Engineer: The surface this binder covers is a mostly helical patch on CheY, the bacterial chemotaxis protein. The binder is a 69-residue minibinder.

Target sequence: MTPSTILVIEDESAIQELISVNLQLAGHNQLVATSAEEALSLLNEARPDLILLDWQLPGMSGIEFARHVKNNLLTRNVPIIMLSARSDLQDKITGLEAGADDYICKPFSPRELITRIKTVLHRREQLSDACD

Starting binder: GNEERLRIRKEEILPLFKGDLAELEAMRESSEGERREAYAEDVEEYRELLRRFREKIRELEEKVRRERQ

Predicted structure:
Amino acid sequence: MTPSTILVIEDESAIQELISVNLQLAGHNQLVATSAEEALSLLNEARPDLILLDWQLPGMSGIEFARHVKNNLLTRNVPIIMLSARSDLQDKITGLEAGADDYICKPFSPRELITRIKTVLHRREQLSDACD
Amino acid sequence: GNEERLRIRKEEILPLFKGDLAELEAMRESSEGERREAYAEDVEEYRELLRRFREKIRELEEKVRRERQ
Repeated sequence: MTPSTILVIEDESAIQELISVNLQLAGHNQLVATSAEEALSLLNEARPDLILLDWQLPGMSGIEFARHVKNNLLTRNVPIIMLSARSDLQDKITGLEAGADDYICKPFSPRELITRIKTVLHRREQLSDACD
Repeated sequence: GNEERLRIRKEEILPLFKGDLAELEAMRESSEGERREAYAEDVEEYRELLRRFREKIRELEEKVRRERQ
């Protein structure tokens, strides 16, 4: 099977490194953006299989970015996993209502990260196979 | 740079991998039958993942050493 390409939108270097190490070890390709604006530019050039999106970004917030992606015909089917230190129920609901397919609270373990990525990618693959 | 990436890997990320492994080992020990066997497979996979990560740490250490010279 071909490796998946995952767009990571995160401005904090330690979290970015944690994600990068895990994706590399799992055999995934990575596109990295440190802002929502940079991520939008990358989406014009390539279509990732999944987006890991920090809620708190400089400039456009992760929530605003998620809504932008969902409203665009070319990108709205790309699954989004939201990353945030926000852990209360209302914030999780807000992220999911903006279009996120899953939500991971910081701090997270490597296992939690990879498990959630696998689940979201597997779900998308099954829906794609069933369509038709 | 690479020195900061190395510090992050050793001081912040490696403990997270070790914590995950310890948790998986605990789940295996508290489980029976098919569930215990599934956790045992997860433990072995994670041990290999941790071994590979330590190898990548060593590679980055060598890179940092060369940069200092």

How do they meet?

Analyst: One target helix presents A14, E17, L18, V21 and L25, and beside it lie S109, P110 and R111. The binder's first helix spans both stretches, while its second meets the target's V21, L25 and R111. All structures and effects on binding here are computed predictions, not measurements. Each trial is compared with the template, meaning the best design so far.

Engineer: Suppose F17H goes into the binder. What happens to binding?

Analyst: Predicted binding stays about the same. F17, on the first helix, rests against the target's L25 and P110. Histidine keeps P110 and adds a hydrogen bond to the target's N22, but both it and the binder's L49 lose L25. The polar gain may offset the lost packing. The template keeps F17.

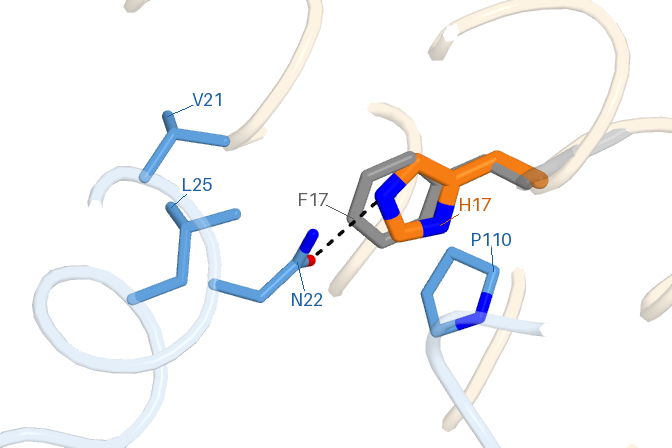
F17H beside target V21, N22, L25 and P110, with the old side chain gray, the new one orange and target residues blue. Each close-up shows one of several predicted models, with close polar atoms joined by dashes; the text counts only contacts that most of the models share.

Engineer: Would L16V hurt how the binder sticks?

Analyst: Yes, it's predicted to hurt badly. L16, on the first helix, bridges the target's L18 and P110, and the valine variant cannot be placed reliably. Valine is shorter and less suited to a helix, so it probably fills that space poorly.

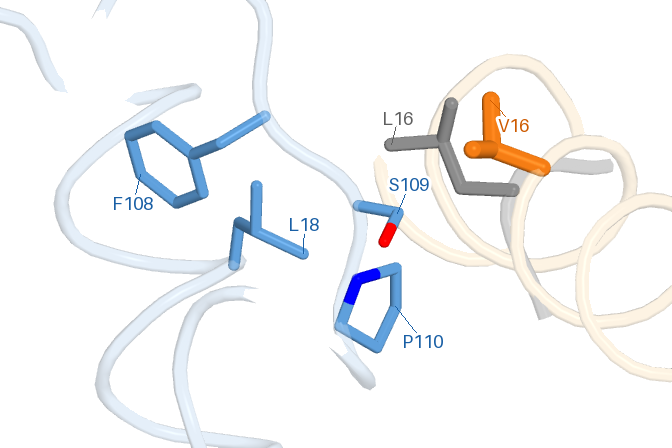
L16V laid onto the template's pose, with target L18, F108, S109 and P110.

Engineer: Say whether R52G hurts or helps.

Analyst: Neither, by the prediction. R52, on the second helix, lies against the target's L25 and hydrogen bonds to its backbone, whereas glycine only grazes it. Those arginine contacts seem dispensable, though the template is unchanged.

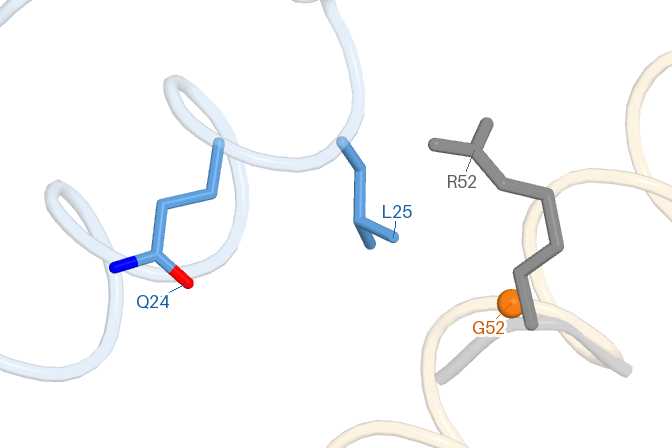
R52G near target Q24 and L25.

Engineer: What happens to binding with D20F?

Analyst: Predicted binding falls sharply. D20, on the first helix, hydrogen bonds to the target's S109 and the backbone of R111, and also packs against R111. With phenylalanine, no dependable pose emerges. A small carboxylate suits exposed backbone amides near the start of a helix, and a bulky ring cannot supply those bonds.

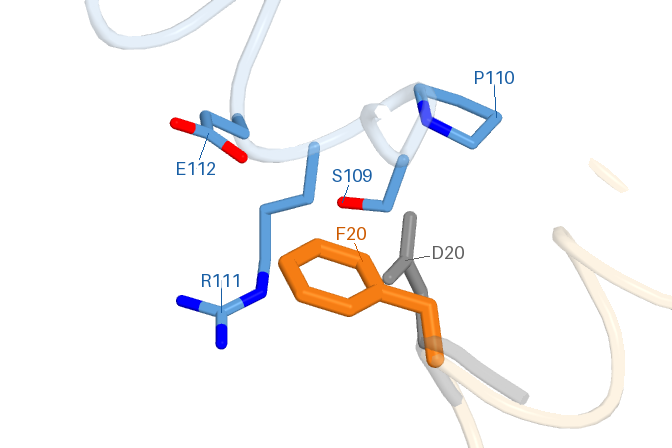
D20F laid onto the template's pose, with target S109, P110, R111 and E112.

Engineer: Would L24E hurt?

Analyst: Yes, it's expected to weaken binding. The binder's L24, on the first helix, leans on the target's R111, and the glutamate variant's placement is uncertain. An acid near arginine might look attractive, but this spot seems to prefer nonpolar packing.

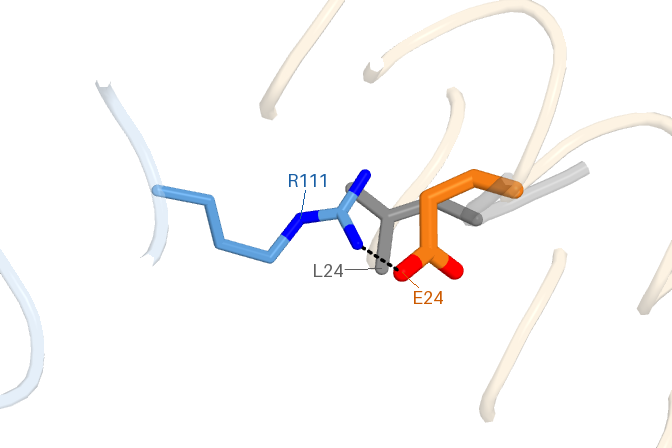
L24E beside target R111.

Engineer: Does Y39W hurt or help?

Analyst: It's predicted to help. Y39, on the second helix, has no consistent target contact, while tryptophan just brushes the target's R111. The larger ring may shelter that edge of the interface, but so faint a contact explains little. Y39W joins the template.

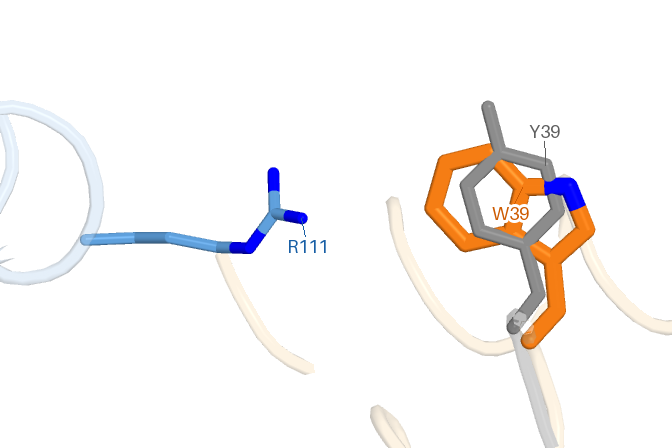
Y39W near target R111.

Engineer: If L24W is introduced, what happens?

Analyst: Predicted binding drops a long way. Leucine's packing against the target's R111 gives way to a complex with no trustworthy pose. Together with L24E, this suggests the position needs moderate size as well as nonpolar character. L24 stays.

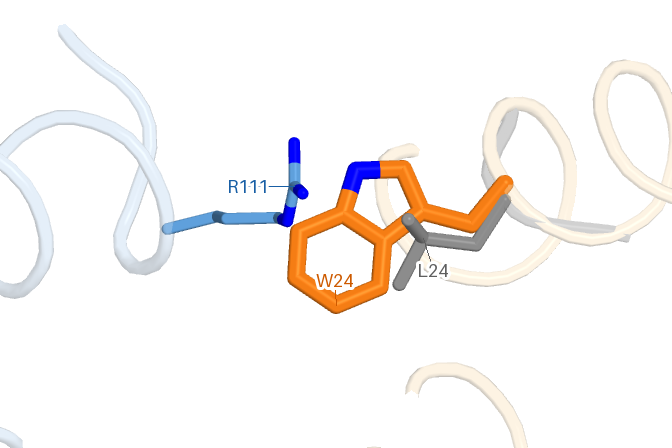
L24W laid onto the template's pose, beside target R111.

Engineer: Would D42E+R52G hurt binding?

Analyst: No, it's actually predicted to help. Both sit on the second helix. Position 42 only skims the target's R111 with either acid, glycine gives up arginine's hydrogen bond and packing at the target's L25, and the binder's F17 loses a contact it has in this template with the target's V21. These contacts don't explain the gain. R52G alone is about neutral on the starting design, which hints at the longer acid, but D42E is not isolated. Both enter the template.

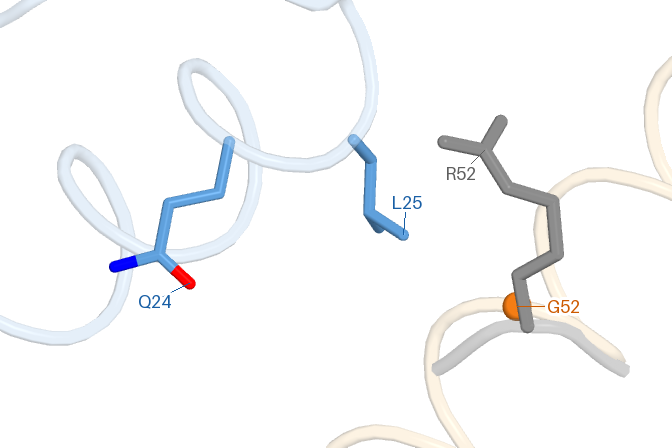
The R52G part of D42E+R52G, near target Q24 and L25.

Engineer: Say whether F17V+D20L hurts or helps.

Analyst: It hurts greatly in the prediction. In the template, F17 contacts the target's L25 and P110, and D20 bonds to its S109 and R111 backbone. The variant has no reliable placement. Valine has less reach and leucine's side chain cannot hydrogen bond, so either or both could be responsible.

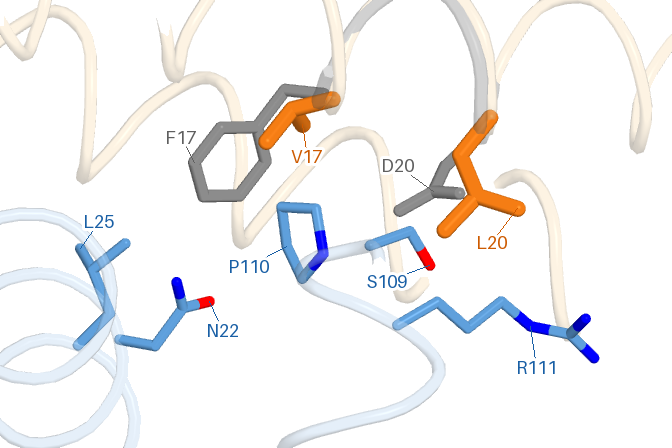
F17V+D20L laid onto the template's pose, with target N22, L25, S109, P110 and R111.

Engineer: What does R35E do to binding?

Analyst: Modelled binding stays roughly put. Neither side chain at this second-helix position makes lasting contact with the target, which probably explains why reversing the charge matters so little. The template retains R35.

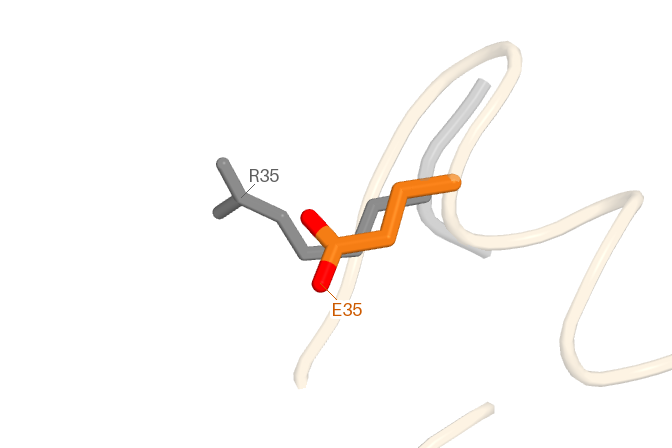
R35E, with no target residue close enough to be drawn.

Engineer: Would R9W+Y46M hurt?

Analyst: Yes, the predicted loss is large. R9, on the first helix, forms a salt bridge with the target's E17 and packs against its E17 and V21. Y46, on the second, lies against the target's R111. The variant's pose is unresolved. Removing a charge pair and an aromatic contact could each be costly, and this trial cannot separate them.

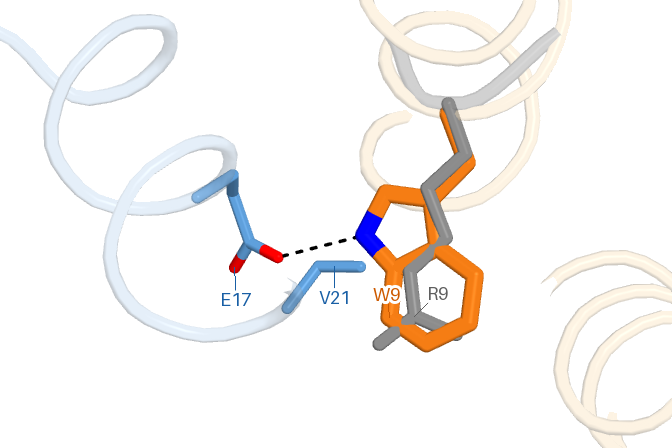
The R9W part of R9W+Y46M, with target E17 and V21.

Engineer: Does I13L help or hurt?

Analyst: It's predicted to hurt severely. I13, on the first helix, sits against the target's E17 and L18, and with leucine the binder cannot be positioned with confidence. The two side chains are the same size but branch differently, so the fit here probably depends on shape.

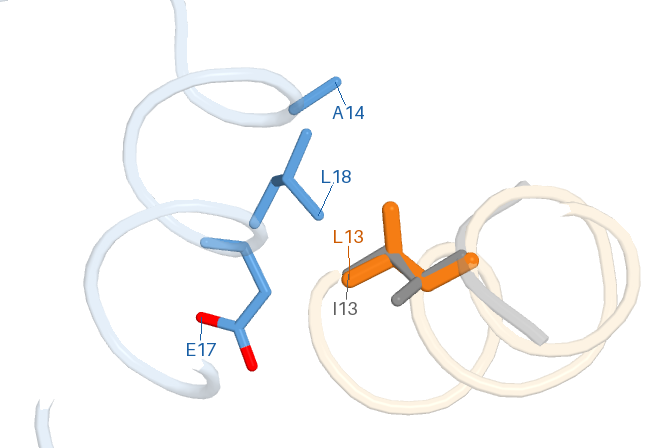
I13L with target A14, E17 and L18.

Engineer: Suppose F17K is introduced. What happens?

Analyst: Computed binding decreases steeply. The ring that meets the target's L25 and P110 is gone, and no convincing pose remains. Since histidine is tolerated, this largely nonpolar patch may accept a flat ring much more readily than a flexible, charged chain.

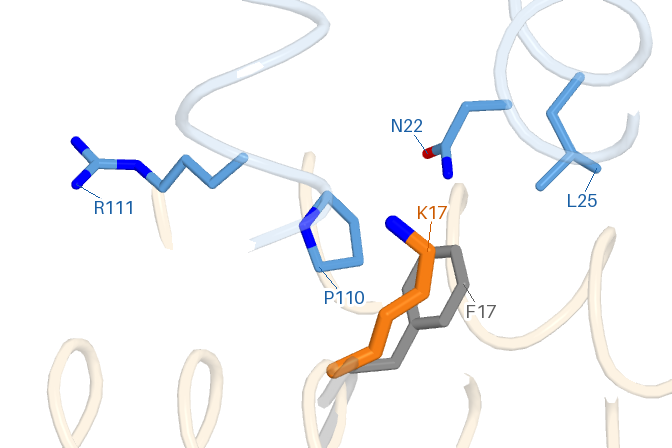
F17K laid onto the template's pose, with target N22, L25, P110 and R111.

Engineer: Would R9Q+E12K hurt how it sticks?

Analyst: Yes, it's expected to hurt a great deal. Glutamine cannot reproduce R9's salt bridge to the target's E17, and E12, also on the first helix, only grazes the target's A14 in the template. The variant's placement is unreliable. The lost bridge is a plausible cause, but the charge reversal at position 12 may contribute.

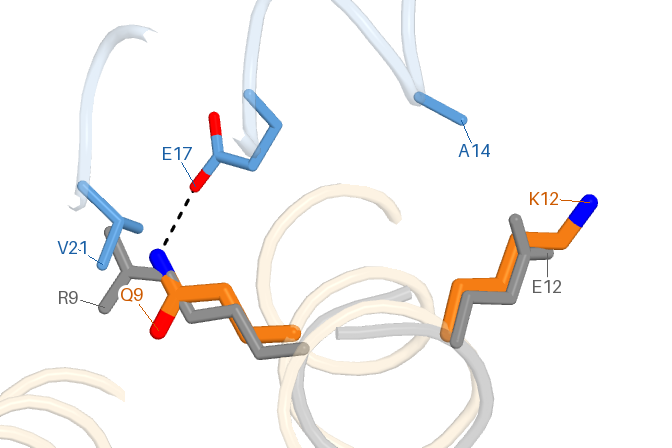
R9Q+E12K with target A14, E17 and V21.

Engineer: Say whether I8L hurts or helps.

Analyst: Neither, as modelled. Both side chains at this first-helix position cover the target's A14 and E17, and the binder's F17 regains the target's V21 without a clear benefit. Position 8 seems less particular about branching than position 13. The template keeps I8.

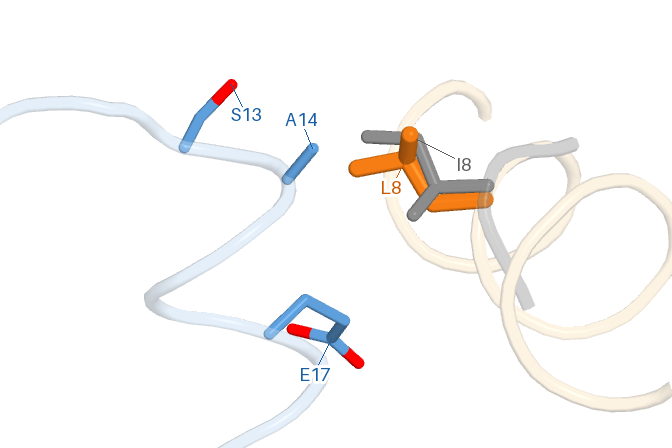
I8L with target S13, A14 and E17.

Engineer: What happens to binding with K56M?

Analyst: Predicted binding increases. K56, on the second helix, packs only against the target's L25, whereas methionine reaches its V21, Q24 and L25. The binder's F17 also regains V21. An uncharged, flexible chain probably suits this mostly hydrophobic face better. K56M is carried into the template.

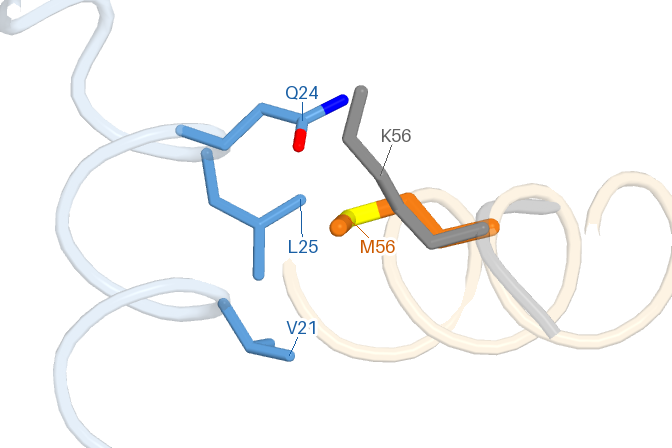
K56M with target V21, Q24 and L25.

Engineer: Would R9L hurt?

Analyst: Yes, predicted binding is far weaker. Leucine still touches the target's E17 but loses arginine's salt bridge to it and the packing on the target's V21. This substitution isolates position 9 and suggests that arginine's charge, reach or both matter.

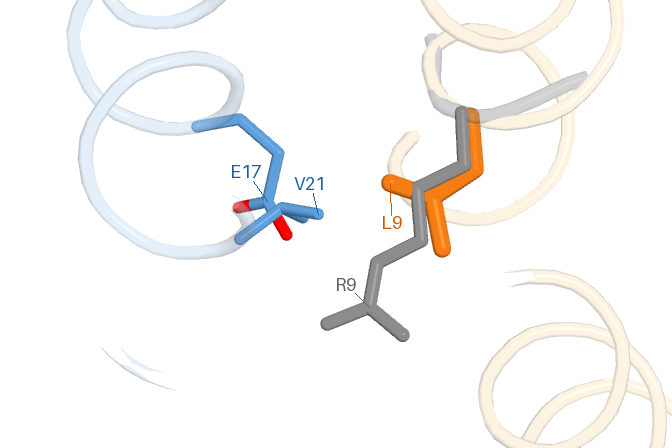
R9L with target E17 and V21.

Engineer: Does F17M hurt or help?

Analyst: It hurts, according to the prediction. F17 now spans the target's V21, L25 and P110, and methionine retains only P110. The binder's L16 also loses the target's L18. Hydrophobic character alone appears not to replace the ring.

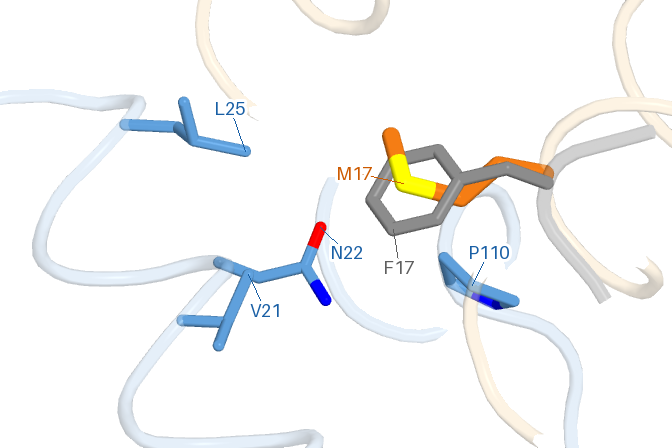
F17M with target V21, N22, L25 and P110.

Engineer: Which design ranks best overall?

Analyst: The one carrying Y39W+D42E+R52G+K56M. Its predicted binding is far better than the starting binder's, and its interface is modelled with confidence.

Its sequence: GNEERLRIRKEEILPLFKGDLAELEAMRESSEGERREAWAEEVEEYRELLRGFREMIRELEEKVRRERQ

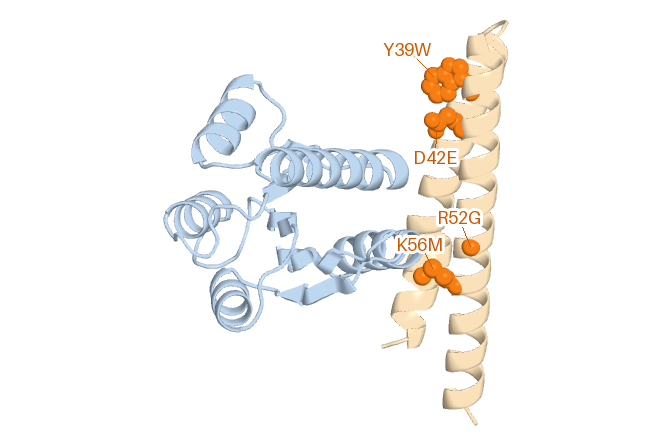
The whole complex, with the target pale blue, the binder pale orange and the positions of Y39W+D42E+R52G+K56M as orange spheres.

Engineer: So what does this target want from a binder?

Analyst: The predictions favor a closely fitted nonpolar core with polar anchors at either end, carried mainly by the binder's first helix. At one end, R5 and R9 pair with the target's E17, though only R9 is tested. In the middle, they favor isoleucine at 13 against the target's E17 and L18, leucine at 16 across its L18 and P110, and a ring at 17, where phenylalanine covers its V21, L25 and P110. At the other end, they favor aspartate at 20 for hydrogen bonds to the target's S109 and R111 backbone, with leucine at 24 alongside.

On the second helix, L49 and F53 cover the target's L25 and V21 respectively, and methionine is favored over lysine at 56. Near the target's R111, the best design keeps Y46 and adds W39 and E42, the last supported only together with G52. Binder positions 8, 35 and 52 tolerate the substitutions tried.

The predictions argue against removing the arginine at 9, changing the branching at 13, shortening 16, trading the ring at 17 for a flexible chain, making 20 hydrophobic, or putting an acid or a bulky ring at 24.